Antibody variants against a bacterial biotin carboxyl carrier domain-containing protein

Target sequence: MVGTFYRRPAPDRPPFVEIGQDVGPDDAVCLVEVMKLFNTIVAGQAGRIVEICVEDATPVAVGQVLVRIDPAD

Starting antibody, numbered sequentially along each chain: VH: QVQLQQPGAELVMPGASVKLSCKASGYDFTIYPSHWVKQRPGEGLEWIGEILPYIGKTNDNQKFKGKATLTVDKSSSTAYMQLSSLTSEDSAVYYCARDAPSYYPSNALGYWGQGTSVTVSS VL: DIQMTQSPSSLSASLGGKVTITCKASQDIIKFLAWYQHKPGKGPRLLIHYASRLQPGIPSRFSGSGSGRDYSFSISNLEPVDIATYYCLQMYSPGTFGAGTKLELK

A model of the two together, with the target as the first chain:
């Protein structure tokens, strides 16, 4: 998918998540704009954020990994 | 627990404007796009546009450019759509909606209001 | 803009039966397609997203499939509560609904 990755909901807000943060499946982790449509992305599983793979406000491609989660026990 | 509350009905005069509200609860209103959808009597659904509440950025169906204006009030967690220069073609039910949770971009509308029926009298 | 051609416009089927509804996009939408149930007096209900993924809480008798431009949606073991109008929606680009399929039981 071709779009733009955003780490935060707005320039003056903290990022959705930080490395080391615990998340549940429905916790928002980023925002992606694809073809002029916004998509708020959730973790999809419980675990800990171990990597944020894309810089804020940068283009992303189809299949590109956005964040990595170490699954909960 | 996610809820989108809309008034049931609005009666308006041709040529006037109306501002429809959609009050959100049960989630962080500022981090999810709000969407608006139109259905004329006996007709199908049309997507009008979306707004990302915190920054106020919109993406709109070109068909509704100049007709519909999307705004938000972050402090009351309320999305608004103003319809201008009303004609009988604008008589419809208008829904607000929010994305279902997804770990990939899909933009599926998982939560819906009950709709506001707008009647433009002649 | 992406056009969505939904077929058929109406269906009549028996309790316990199976129906299939199709949507064809004017261009590849890479599975950015969802299926909705709409009953009078209520907001639409999301059934399936990303072409084939069942929304939590939706019975498994609903299913979807497809890729590229061609998508289908099926209901098996039809029940009276399934009387509704069904819509596809593409959201790869600014959204476009199919025209809808009105389902009635005979």

Every structure here, and every gain, loss or neutral result, is a computed estimate rather than a measurement.

1. How does heavy-chain Y104F + light-chain F32Y compare with the starting antibody? Prediction: essentially no change. Heavy-chain 104 in CDR-H3 only grazes target I41, with or without its hydroxyl. Light-chain 32 in CDR-L1 rests against target M1 either way, and light-chain Y92 now joins it. Neither hydroxyl has an evident partner on the target. The starting antibody remains the current lead.

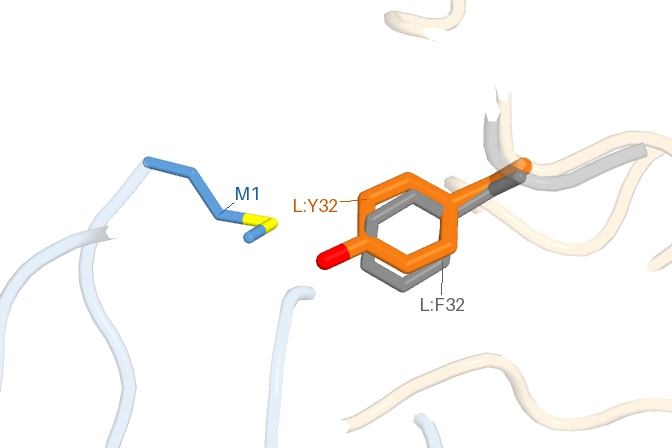
Light-chain F32Y beside target M1, with the old side chain gray, the new one orange and target residues blue. In every panel, a dashed line is a polar contact in that particular model; some don't hold up in repeat predictions, and the text doesn't count them.

2. What follows from heavy-chain L52F + light-chain P94E? Prediction: a gain. In CDR-H2, heavy-chain F52 keeps the leucine's contacts with target L31 and F38 and also reaches P9, while heavy-chain N59 meets target L37. Light-chain 94 in CDR-L3 hardly touches the target in either form. The larger ring plausibly covers this nonpolar patch better, though its effect is not isolated. This variant becomes the current lead.

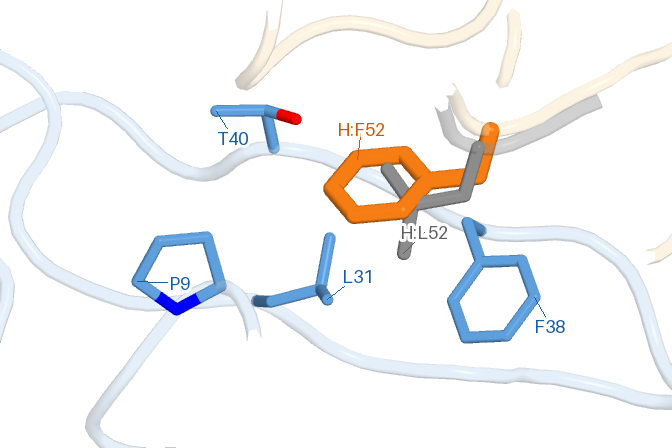
Heavy-chain L52F with target P9, L31, F38 and T40.

3. How does heavy-chain E50V + Y54N fare in CDR-H2? Prediction: a loss. Heavy-chain E50 lies against target L37 and hydrogen-bonds to the F38 backbone; valine cannot make that bond and scarcely reaches L37. Heavy-chain N54 keeps a hydrogen bond to target R13 and contact with A10, but gives up the ring's packing against P9 and R13. Either shortening could be costly, and neither is kept.

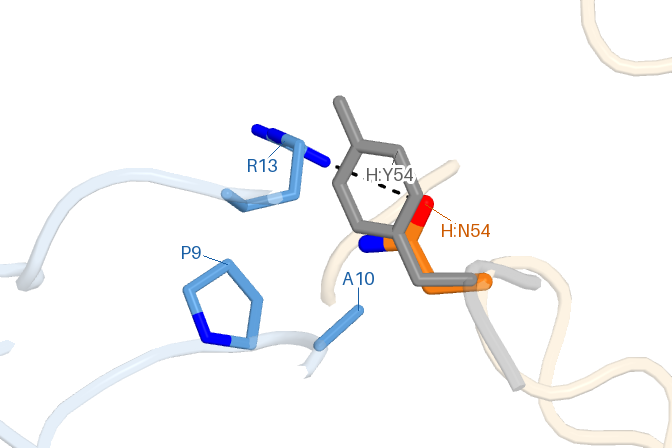
Heavy-chain Y54N with target P9, A10 and R13.

4. What is the effect of heavy-chain P101D + light-chain I30L? Prediction: the pair brings a loss and is dropped. Heavy-chain P101 in CDR-H3 sits against target D26 and V42. Aspartate surrenders that packing and puts a negative charge near D26, so repulsion is a likely cause. Light-chain 30 in CDR-L1 merely brushes target V2 before and after.

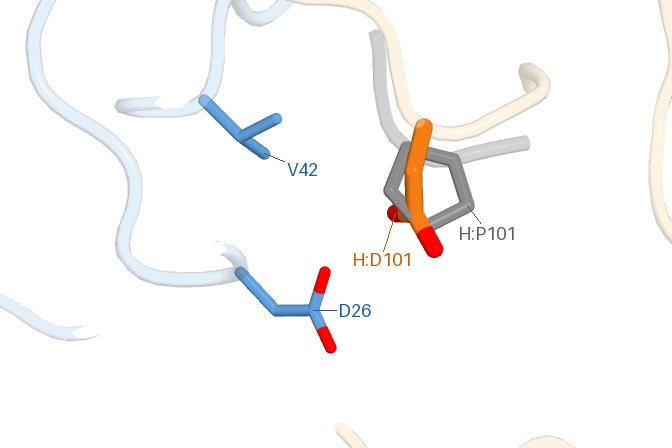
Heavy-chain P101D with target D26 and V42.

5. Where does heavy-chain F52I + S106T leave the design? Prediction: at a loss, so the current lead stands. Heavy-chain I52 retains target F38 but no longer reaches P9 or L31. In CDR-H3, the backbone of heavy-chain 106 loses its hydrogen bond to target N39. Both substitutions add branching next to the backbone, which may fit these sites poorly.

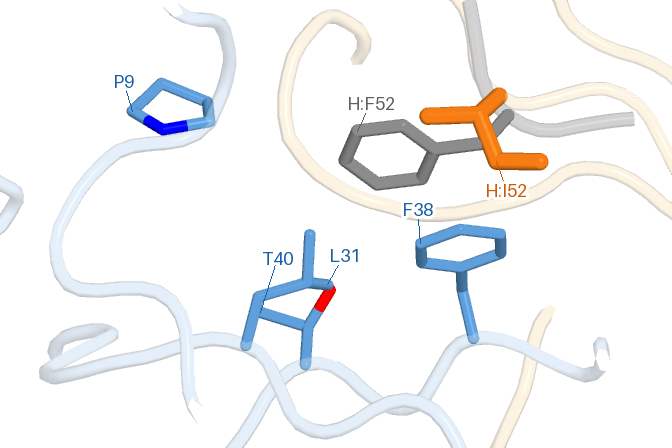
Heavy-chain F52I with target P9, L31, F38 and T40.

6. What does heavy-chain Y103T + Y104F do in CDR-H3? Prediction: it yields a gain and becomes the current lead. Heavy-chain Y103 leans on target G44, whereas threonine only skims I41 through G44. Heavy-chain 104 still grazes target I41, and heavy-chain P101 loses touch with target D26. These contacts do not explain the gain. Y104F was part of neutral variant 1, which points tentatively to the threonine.

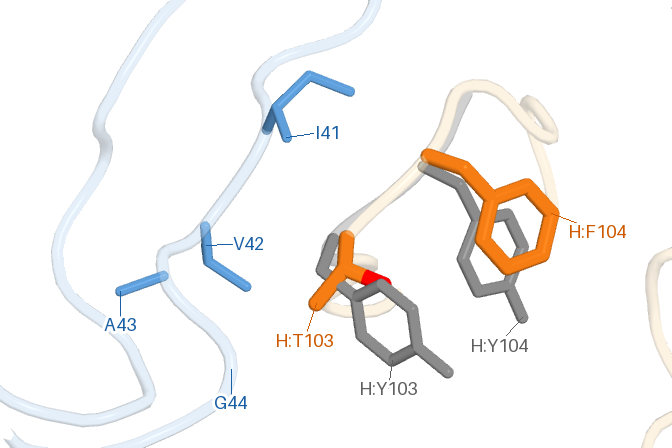
Heavy-chain Y103T + Y104F with target I41, V42, A43 and G44.

7. How does light-chain Y92W + E94P perform in CDR-L3? Prediction: a large gain. Light-chain W92 keeps target V34 and M35 and extends to V2, a nonpolar surface that plausibly suits the broad indole ring. Light-chain 94, proline again, has no steady contact either way.

The heavy chain also adjusts: T58 meets target F38, while N59 and D99 hydrogen-bond to the target backbone at M35 and T40, respectively. Heavy-chain P33 and F52 leave target F38, and the salt bridge from heavy-chain K57 to target E33 disappears. Both substitutions enter the current lead.

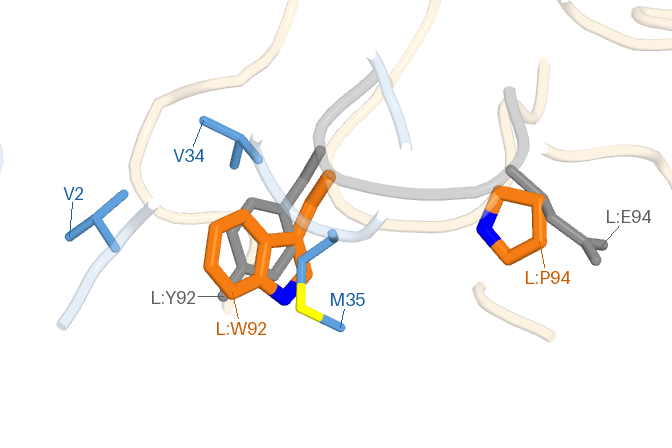
Light-chain Y92W + E94P with target V2, V34 and M35.

8. What comes of heavy-chain F52Y + D99E? Prediction: a large loss, and neither is retained. Heavy-chain Y52 trades packing against target P9 for a hydrogen bond to its backbone, and contacts L31 and F38. Heavy-chain E99 in CDR-H3 still bonds to the target T40 backbone. However, heavy-chain I55 and T58 leave target F38, and heavy-chain N59 loses its bond to target M35. The longer side chains may displace CDR-H2, a cost that the returning salt bridge to target E33 does not offset.

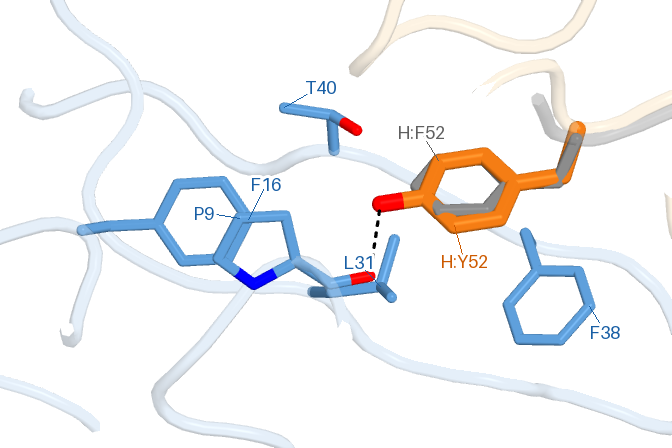
Heavy-chain F52Y with target P9, F16, L31, F38 and T40.

9. How does heavy-chain I31N + T103K compare? Prediction: a loss. In CDR-H1, heavy-chain N31 preserves the contact with target F16 and its own backbone's bond to target T40, but loses P9. Heavy-chain K103 makes closer contact with target A43 and G44 than threonine does. A polar amide may serve the nonpolar P9 and F16 less well, although the lysine could also contribute. The current lead is unchanged.

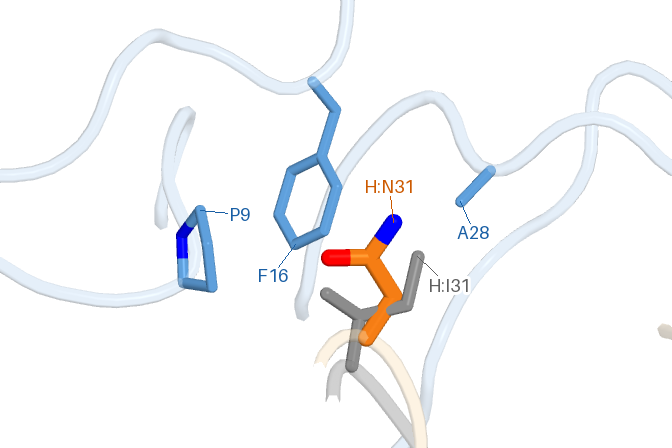
Heavy-chain I31N with target P9, F16 and A28.

10. What happens with heavy-chain F52W + Y54E? Prediction: a large loss rules the pair out. Heavy-chain W52 adds target F38 and a bond to the P9 backbone, while heavy-chain E54 forms a salt bridge with target R13 but loses A10. As in variant 8, the salt bridge to target E33 returns and heavy-chain I55 and T58 leave target F38. Heavy-chain D99 also loses its bond to target T40. A ring larger than phenylalanine may disturb the surrounding fit.

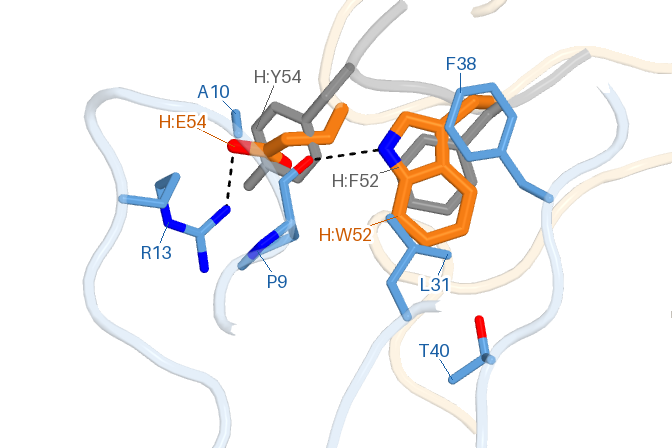
Heavy-chain F52W + Y54E with target P9, A10, R13, L31, F38 and T40.

11. What results from heavy-chain P33V + D99R? Prediction: a large loss. Heavy-chain V33 in CDR-H1 presses against target F38, which proline only brushes. Heavy-chain R99 keeps the bond to the target T40 backbone and adds contact with N39. Yet heavy-chain I55, T58 and N59 lose the same contacts as in variant 8. Both variants lengthen residue 99, suggesting limited room there. The pair is discarded.

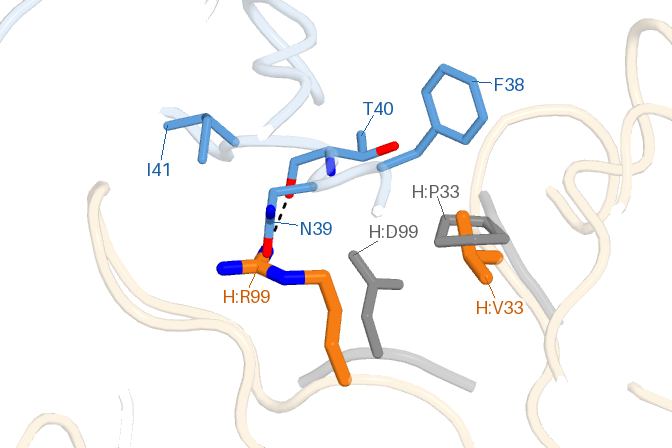
Heavy-chain P33V + D99R with target F38, N39, T40 and I41.

12. How does heavy-chain F52I + Y54K turn out? Prediction: a large loss, leaving the current lead in place. The complex cannot be modelled reliably, so the new contacts are unknown. The substitutions remove the rings that cover target P9, A10, R13 and L31, and lysine could bring a positive charge near R13, but these explanations remain conjecture.

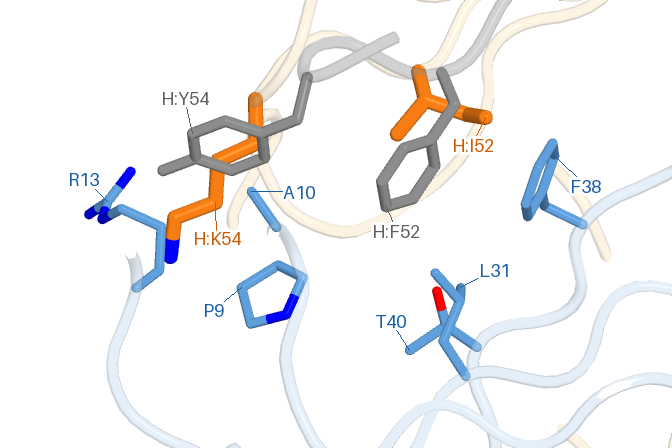
Heavy-chain F52I + Y54K with target P9, A10, R13, L31, F38 and T40.

13. What does heavy-chain Y54F + D99N change? Prediction: the result is a loss. Heavy-chain F54 still covers target P9, A10 and R13 but lacks the hydroxyl to bond with R13. Heavy-chain N99 bonds to target N39 instead of the T40 backbone. Meanwhile, heavy-chain S106 loses its bond to target N39, and light-chain W92 leaves target V2. Even these conservative substitutions seem to upset the polar network, and neither is kept.

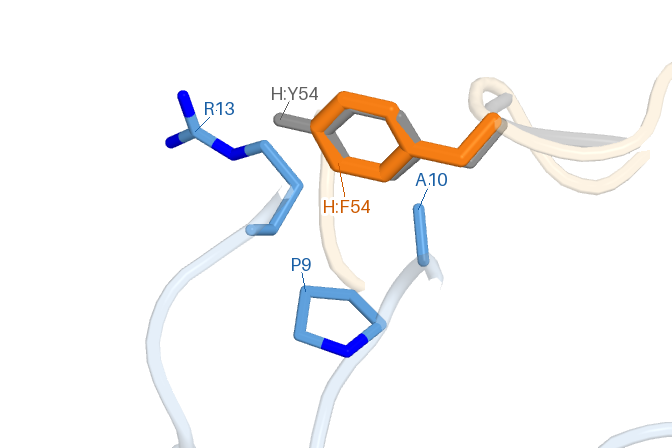
Heavy-chain Y54F with target P9, A10 and R13.

14. How does heavy-chain N59D + N107Y fare? Prediction: a large loss, so the pair is set aside. In CDR-H2, heavy-chain D59 loses the bond to the target M35 backbone and only skims K36 and L37. In CDR-H3, heavy-chain Y107 bonds to the target backbone at V32, V34 and L37 but forfeits asparagine's side-chain bond to N39. Heavy-chain P105 loses target V34 and N39, and heavy-chain D99 loses target T40. The tyrosine may gain contacts at its neighbors' expense.

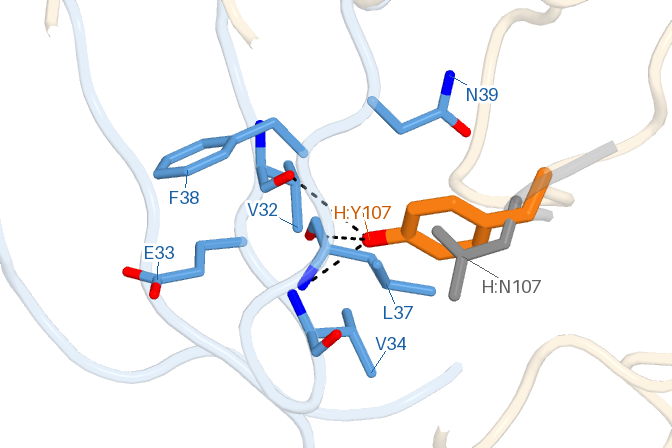
Heavy-chain N107Y with target V32, E33, V34, L37, F38 and N39.

15. What follows from heavy-chain Y54W + P105V? Prediction: a large loss. Heavy-chain W54 retains target P9 and R13 but loses A10 and the hydrogen bond. In CDR-H3, heavy-chain V105 retains target V32, V34 and N39 but loses I41. The bonds from heavy-chain D99 to target T40 and heavy-chain S106 to target N39 also vanish, suggesting that proline's rigidity helps shape this loop. The current lead stands.

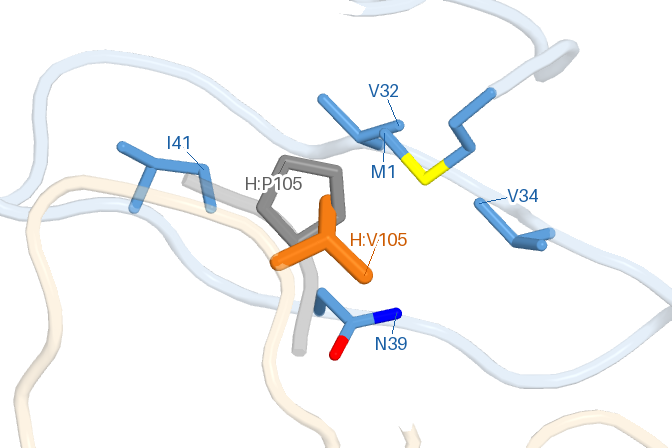
Heavy-chain P105V with target M1, V32, V34, N39 and I41.

16. What is the effect of heavy-chain P33A + P101K? Prediction: a gain, and both are kept. Heavy-chain A33, like proline, only brushes target F38. Heavy-chain K101 keeps target V42 and forms a salt bridge with D26. Elsewhere, heavy-chain F52 regains target F38, heavy-chain T103 settles against target V42, and heavy-chain N107 bonds to the target V34 backbone. Together with variant 4, this suggests that charge complementarity matters here, though the alanine may also help.

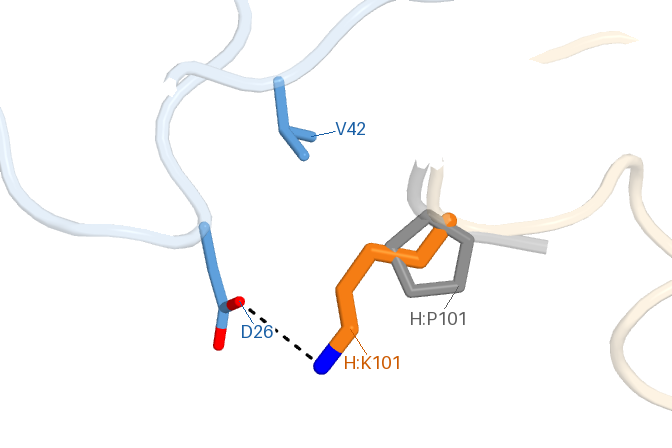
Heavy-chain P101K with target D26 and V42.

Variant 16 is the best design overall, with a confidently modelled interface and a large predicted gain over the start. It carries heavy-chain P33A + L52F + P101K + Y103T + Y104F and light-chain Y92W.

Final sequences: VH: QVQLQQPGAELVMPGASVKLSCKASGYDFTIYASHWVKQRPGEGLEWIGEIFPYIGKTNDNQKFKGKATLTVDKSSSTAYMQLSSLTSEDSAVYYCARDAKSTFPSNALGYWGQGTSVTVSS VL: DIQMTQSPSSLSASLGGKVTITCKASQDIIKFLAWYQHKPGKGPRLLIHYASRLQPGIPSRFSGSGSGRDYSFSISNLEPVDIATYYCLQMWSPGTFGAGTKLELK

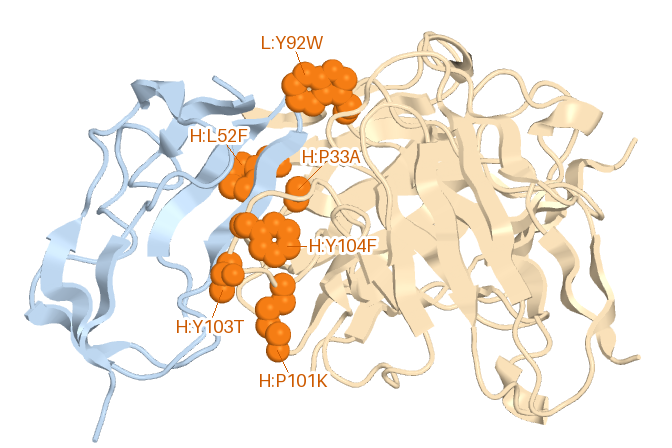
The final complex, with the target pale blue, the antibody pale orange and side chains that differ from the start as orange spheres.

Since every variant pairs substitutions, preferences at single positions are inferences. The predictions favor nonpolar coverage: light-chain W92 over target V2, V34 and M35; heavy-chain F52 over target P9, L31 and F38; and heavy-chain I31 against target P9 and F16. Heavy-chain 54 suits tyrosine, which offers target R13 both a ring and a hydroxyl, and heavy-chain 101 suits a positive charge facing target D26.

Along target residues 34 to 42, the predictions favor keeping the hydrogen bonds from heavy-chain E50, N59, D99, S102, S106 and N107, with rigid heavy-chain P105 beside them. They disfavor a negative charge near target D26, branching or rings larger than phenylalanine at heavy-chain 52, and longer side chains at heavy-chain 99 or 107, where new contacts come with the loss of established ones.